# Antibody Fv substitutions against a YcfA family protein

The target was a YcfA family protein.

Target sequence: MTKLPNLSGHELARALRRLGYEEDHRTGSHIILRQAASPHRRLTVPDHKEIAKGTLRAVIRQAGLTVEELLGLLE

Starting Fv, numbered sequentially along each chain: VH: QVQLVQSGAEVKKPGSSVKVSCKSSGGSSSRFVISWVRQAPGQGLDWMGGILPSRNLTAYAQKFQGRVTISADIFSNTAYMELNSLTSEDTAVYFCARPGFEGFGNGMAVWGQGTTVTVSS VL: QSALTQPPAVSGTPGQRVTISCSGSDSNFGRGGVNWYQQFPGTAPKLLIYSNNNRPSVVPDRFSGSKSGTSASLAISGLQSEDEAEYYCAARDTFLGERVFGGGTQLTVL

Computed backbone of the complex, before any changes:
């Protein structure tokens, strides 16, 4: 069973920069990330000290990542 | 189930380079970070860097930045570590390692057998 | 932000509980989890504890890990002669953005 990491929104956004995501803007307590290159995905990341695990799983799915790949991006 | 099998021992002269291979068998390692860790005689473990092959993303310890190149070939399920400008201080056993089955976080559960690199004049 | 500090040696007698400490110096110590490795001479390290306190199924339950503040501990209960080995903690250094190992602790079983 692969455990989801405990992450802040900032840490997740930083990891996603390695896949070309950059902050586009913010809306409320969320960071909107856009991928500059194809497939030009848009992700919404909560700006929380610790992201709920259900939300983290949803972001991973939307980014086309496995949990193992996310763990690799955090190194 | 997954095994990491490394290339054989190397004897090198100072100033040369070495490239060690790490082949995965029994499963794909492409979605897992392959790390390189070395251990000089009588000394501790020293993390050198790693690669996430599926994304071709590398990270290097600051100590080795500029001298080490880590790469991977997904099709052959093999990772490589090349260390340049060798000195006698690079004499060590070099290990590759990765997370195990699902659920081990970033713990390195699977280790290669080690490759002894001896740098002598 | 700092090297991981372990005592260079600890000892115990069979049946005892021993602990091995691992200390970082900043508030981000062990973010991403502290791992512990066991190494016998001439062999590759073996993952003993991951993510602070989780144990692979092949590792006996007399091995346990914990983390509090800037310190982590490996505990070995019911000490056995085959536990004589070198033990390393490992964590991500959040300042450098790289993985670091502690200096290692030689456990002697008397």
């Amino acid at each position: 069973m692969t455990k989801l990491p405990n992450l802040s929104g900032h840490e997740l956004a930083r990891a996603l920069r390695r896949l070309g995501y950059e902050e586009d803007h913010r809306t409320g307590s969320h960071i909107i990330l856009r991928q500059a290159a194809s497939p030009h995905r848009r992700l919404t990341v909560p700006d929380h000290k610790e992201i709920a695990k259900g939300t983290l799983r949803a972001v991973i799915r939307q980014a086309g990542l496995t949990v193992e790949e996310l763990l690799g991006l955090l190194e | 189930q997954v095994q990491l099998v490394q290339s054989g021992a190397e004897v090198k002269k100072p100033g040369s380079s070495v490239k060690v291979s790490c082949k995965s068998s029994g499963g794909s390692s492409s979605r897992f970070v392959i790390s390189w860790v070395r251990q000089a005689p009588g000394q501790g473990l020293d993390w050198m860097g790693g690669i996430l092959p599926s994304r071709n993303l590398t990270a290097y310890a600051q100590k080795f930045q500029g001298r080490v190149t880590i790469s991977a070939d997904i099709f052959s399920n093999t990772a490589y570590m090349e260390l340049n400008s060798l000195t006698s201080e690079d004499t060590a056993v070099y290990f590759c390692a990765r997370p195990g089955f699902e659920g081990f976080g970033n713990g390195m559960a699977v280790w290669g057998q080690g490759t002894t690199v001896t740098v002598s004049s | 932000q700092s090297a991981l500090t372990q005592p260079p040696a600890v000892s115990g007698t069979p049946g005892q509980r021993v602990t091995i400490s691992c200390s970082g110096s900043d508030s981000n110590f062990g973010r991403g989890g502290v791992n512990w490795y066991q190494q016998f001479p001439g062999t590759a390290p073996k993952l003993l504890i991951y993510s602070n306190n989780n144990r692979p199924s092949v590792v006996p339950d007399r091995f346990s890990g914990s983390k509090s503040g800037t310190s982590a501990s490996l505990a070995i209960s019911g000490l056995q002669s085959e536990d004589e080995a070198e033990y390393y903690c490992a964590a991500r250094d959040t300042f450098l953005g790289e993985r670091v190992f502690g200096g290692g602790t030689q456990l002697t079983v008397l």

All structures and binding effects here were computed rather than measured.

## Round 1: heavy-chain G103L

G103L replaced a CDR-H3 glycine that grazed target M1, T2 and K3. The variant's predicted grip was looser than before, and the starting design remained the baseline. No reliable pose emerged, so the contacts offered no explanation.

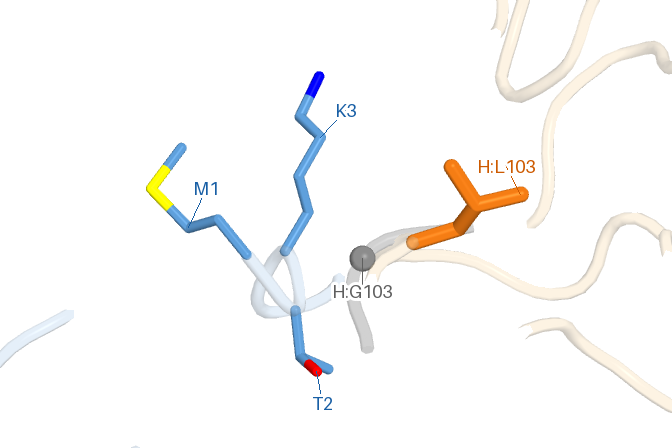
Heavy-chain G103L is overlaid on the baseline pose near target M1, T2 and K3, with the old residue gray, the new one orange and the target blue. These views use one predicted model apiece and draw its polar contacts as dashes; a bond that most other predictions lack is treated as absent in the text.

## Round 2: heavy-chain L52F + light-chain R31K

Heavy-chain L52 (CDR-H2) packed against target E69, and light-chain R31 (CDR-L1) formed a salt bridge with target E11. With L52F + R31K installed, the Fv was predicted to be a far inferior binder, and both were dropped. Its placement was uncertain. Phenylalanine may have crowded the target helix, or lysine may have paired less well with E11, but the effects could not be separated.

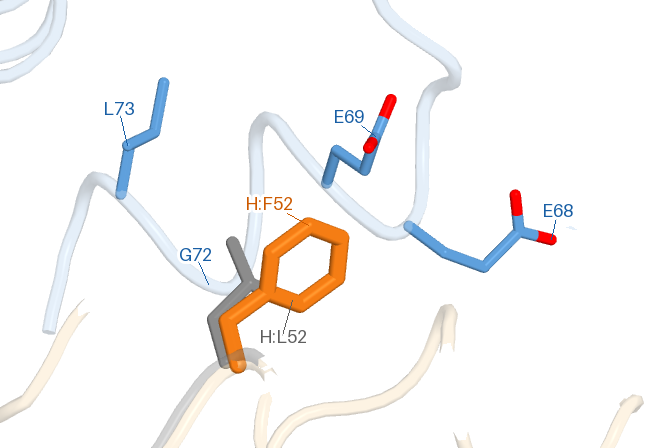
Heavy-chain L52F is overlaid on the baseline pose beside target E68, E69, G72 and L73.

## Round 3: heavy-chain R55T

R55T replaced a CDR-H2 arginine that packed against target L19, hydrogen-bonded to the G64 backbone and formed a salt bridge with E69. The variant was predicted to associate far less readily than the baseline and was discarded. Although no dependable pose was obtained, short, neutral threonine probably could not supply arginine's combination of reach, hydrogen bonding and charge.

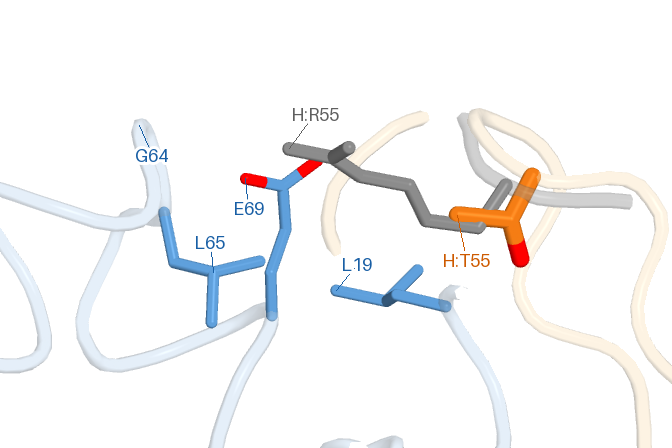
Heavy-chain R55T is overlaid on the baseline pose near target L19, G64, L65 and E69.

## Round 4: heavy-chain G103Y

G103Y returned to the CDR-H3 glycine that brushed target M1, T2 and K3. With tyrosine in place, the modelled binder appeared to match the baseline, which was kept. Y103 made no persistent target contact. Since this large residue was tolerated, bulk alone was unlikely to explain the leucine result in round 1.

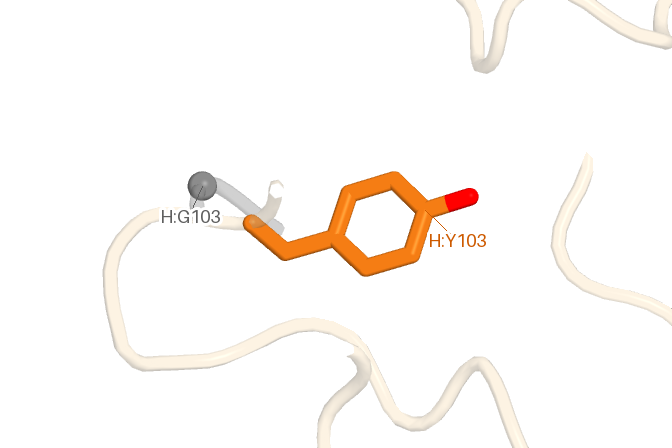
Heavy-chain G103Y is shown with the earlier binder overlaid on the new pose and no target residue close enough to draw.

## Round 5: heavy-chain L57S

L57S replaced a CDR-H2 leucine that rested against target R18. Predicted binding was on par with the baseline, and serine was not adopted. S57 hydrogen-bonded to R18, while heavy-chain L52 gained packing against target L73 and heavy-chain R31 lost packing against target T66. These exchanges may have roughly cancelled.

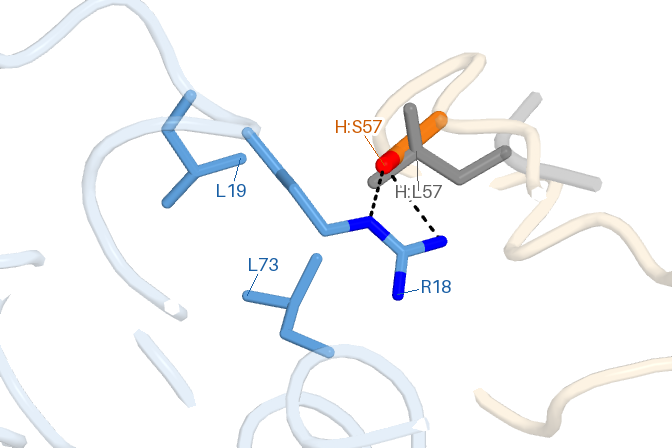
Heavy-chain L57S is shown with target R18, L19 and L73.

## Round 6: heavy-chain R31N + R55K

Heavy-chain R31 (CDR-H1) lay against target T66 and E69, while R55 engaged target L19, G64 and E69. The R31N + R55K variant's computed grip was far looser than before, and it was set aside without a reliable pose. Lysine retained the charge at position 55 but lacked arginine's flat, multi-donor head group. That may have mattered, although R31N could also have caused the loss.

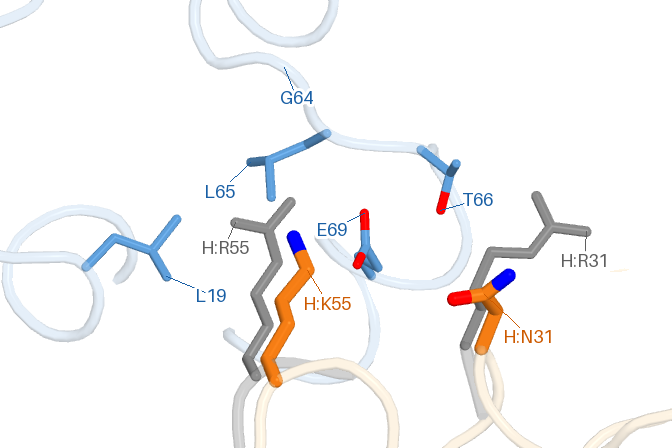
Heavy-chain R31N + R55K is overlaid on the baseline pose near target L19, G64, L65, T66 and E69.

## Round 7: heavy-chain R55L + G105E

R55L replaced the arginine linking target L19, G64 and E69, and G105E replaced a CDR-H3 glycine that skimmed target L71. With both installed, the Fv was expected to be a much poorer binder, so the baseline stood. The pose was unresolved. Leucine could form neither the salt bridge nor the side-chain hydrogen bond, a likely cost given round 3, but the share due to G105E was unknown.

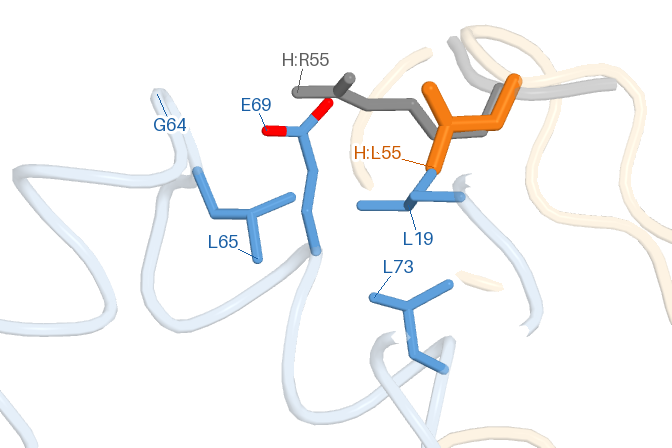
Heavy-chain R55L is overlaid on the baseline pose near target L19, G64, L65, E69 and L73.

## Round 8: heavy-chain L52F + E102L

Heavy-chain L52 packed against target E69, whereas E102 (CDR-H3) made only glancing contact with target M1. The L52F + E102L variant was predicted to associate far less readily and was not retained. It could not be placed with confidence. Both large losses involving L52F were consistent with limited room for an aromatic ring, although that substitution was never tested alone.

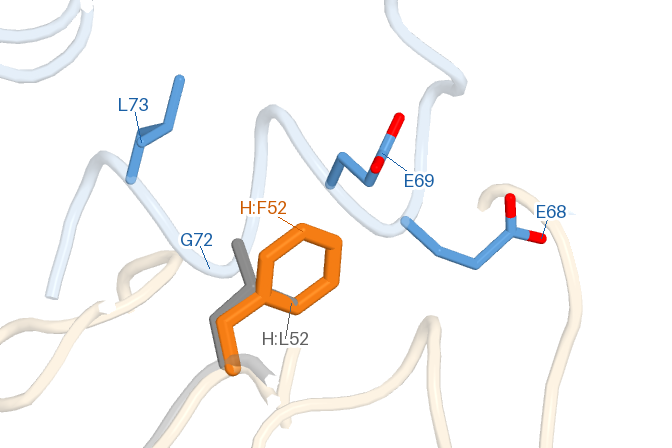
Heavy-chain L52F is overlaid on the baseline pose next to target E68, E69, G72 and L73.

## Round 9: heavy-chain T58W + E102Y

Heavy-chain T58 (CDR-H2) made a backbone hydrogen bond to target R18, and E102 grazed target M1. With T58W + E102Y in place, the modelled binder underperformed the baseline, and neither was kept. Without a dependable pose, the contacts could not show which aromatic residue was responsible.

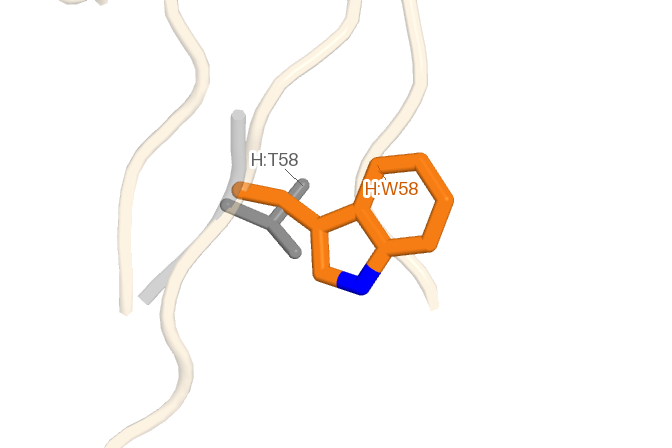
Heavy-chain T58W is overlaid on the baseline pose, with no target residue close enough to draw.

## Round 10: heavy-chain F32S

F32S replaced a CDR-H1 phenylalanine that packed against target E68. Computed binding was about level with the baseline, which stayed unchanged. S32 both packed against and hydrogen-bonded to E68. Heavy-chain R98 gained a salt bridge with the same glutamate, and light-chain R92 gained packing against target L74. These contacts may only have compensated for the missing ring.

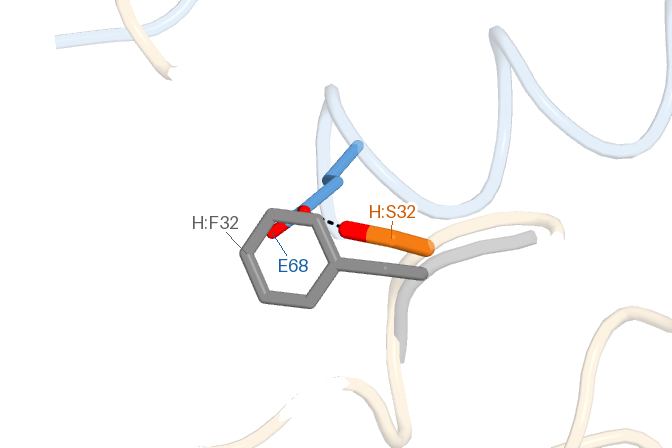
Heavy-chain F32S is shown with target E68.

## Round 11: heavy-chain F32M

F32M put a flexible hydrophobic side chain in place of the ring against target E68. The predicted grip was neither appreciably tighter nor looser, and phenylalanine was retained. M32 only brushed E68, while heavy-chain N106 gained packing against target E75. Together with round 10, this suggested that position 32 did not require an aromatic residue.

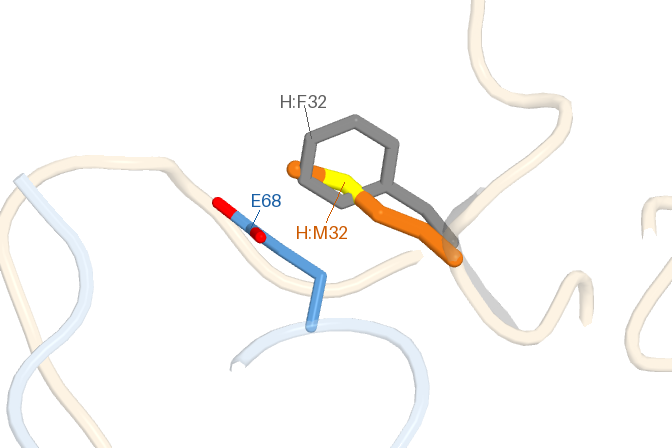
Heavy-chain F32M is shown with target E68.

## Round 12: heavy-chain T58Q

T58Q replaced the threonine whose backbone hydrogen-bonded to target R18. With glutamine installed, the Fv was predicted to be a roughly equivalent binder, and the baseline was kept. Q58 made only marginal contact with R18, and heavy-chain F104 gained packing against target K3. The original hydrogen bond was apparently either dispensable or offset by this gain.

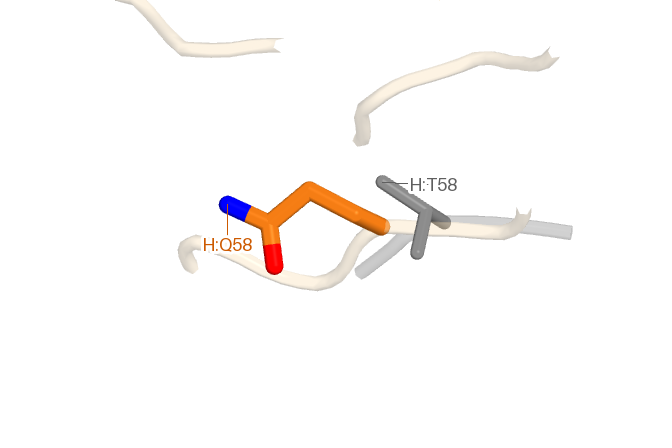
Heavy-chain T58Q is shown, with no target residue close enough to draw.

## Round 13: light-chain G32R

G32R replaced a CDR-L1 glycine with no persistent target contact. The variant was predicted to associate more readily and became the baseline. R32 hydrogen-bonded to the backbone of target N6. Neighboring light-chain R31 also gained a hydrogen bond to that backbone, plus a salt bridge with target E50. Arginine's reach and hydrogen-bond donors probably let an unused position engage this target loop.

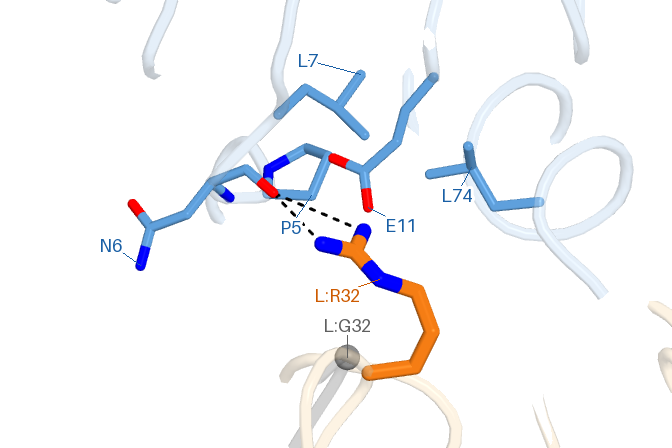
Light-chain G32R is shown with target P5, N6, L7, E11 and L74.

## Round 14: light-chain G97E

G97E replaced a CDR-L3 glycine that grazed target E75. With glutamate in place, the modelled binder outbound the G32R baseline, and the substitution was carried forward. E97 formed a salt bridge with target R14, and light-chain R92 gained a hydrogen bond to the target E75 backbone. In the starting design, R92 had sat close to the like-charged R14, so the added acid may also have eased repulsion.

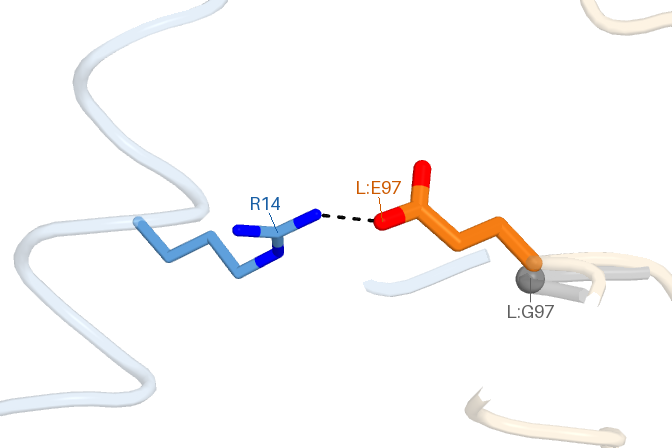
Light-chain G97E is shown with target R14.

## Round 15: heavy-chain L57V + F101Y

In the current baseline, heavy-chain L57 only brushed target R18, L19 and L73, and F101 (CDR-H3) had no stable target contact. Binding of the L57V + F101Y variant was predicted to be tighter, and both were adopted. V57 packed against R18 and L73, while Y101 merely grazed target T2. Heavy-chain L52 gained packing against L73, and light-chain R92 lost its hydrogen bond to the target E75 backbone. Compact valine may have allowed a closer fit around L73, but neither substitution was tested alone.

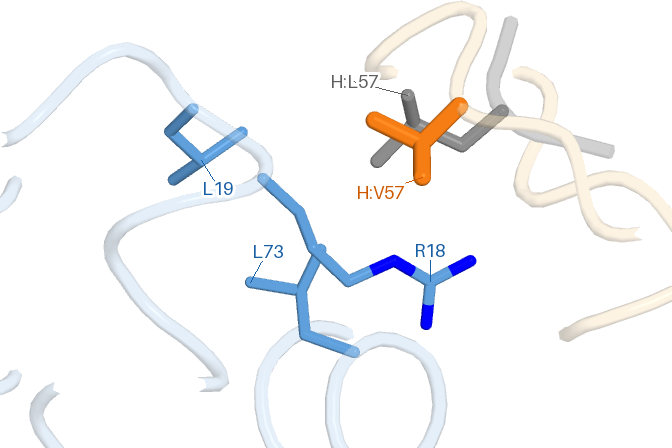
Heavy-chain L57V is shown with target R18, L19 and L73.

## Final design

The best design combined light-chain G32R + G97E with heavy-chain L57V + F101Y. It was predicted to bind far better than the starting Fv, and its interface was modelled with confidence.

Final sequence: VH: QVQLVQSGAEVKKPGSSVKVSCKSSGGSSSRFVISWVRQAPGQGLDWMGGILPSRNVTAYAQKFQGRVTISADIFSNTAYMELNSLTSEDTAVYFCARPGYEGFGNGMAVWGQGTTVTVSS VL: QSALTQPPAVSGTPGQRVTISCSGSDSNFGRRGVNWYQQFPGTAPKLLIYSNNNRPSVVPDRFSGSKSGTSASLAISGLQSEDEAEYYCAARDTFLEERVFGGGTQLTVL

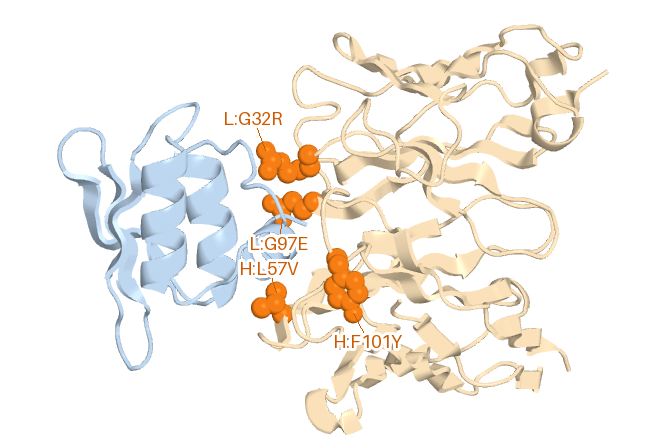
The whole final complex is shown with the target pale blue, the binder pale orange and side chains differing from the start as orange spheres.

## What the predictions favored

On the heavy chain, the predictions favored arginine at position 55, spanning target L19, G64 and E69. Heavy-chain R31 and S54 also engaged E69, through a salt bridge and a hydrogen bond respectively. Modest aliphatic side chains suited the adjacent helical surface, with heavy-chain L52 and V57 against target L73 and V33 against target G72 and E75. Heavy-chain position 32 tolerated serine or methionine, and position 58 tolerated glutamine, without predicted gain.

On the light chain, the predictions favored long side chains of complementary charge. In the final model, R31 and R32 both reached target E11 and the N6 backbone, E97 paired with target R14, R99 paired with target E75, and R92 lay against target L74 and E75.

The clearest change to avoid was loss of heavy-chain R55. Heavy-chain G103L was also unfavorable, and L52F and replacements of heavy-chain E102 were suspect, though tested only in pairs. The predicted gains from single substitutions came from light-chain glycines where a charged side chain could reach a matching target group.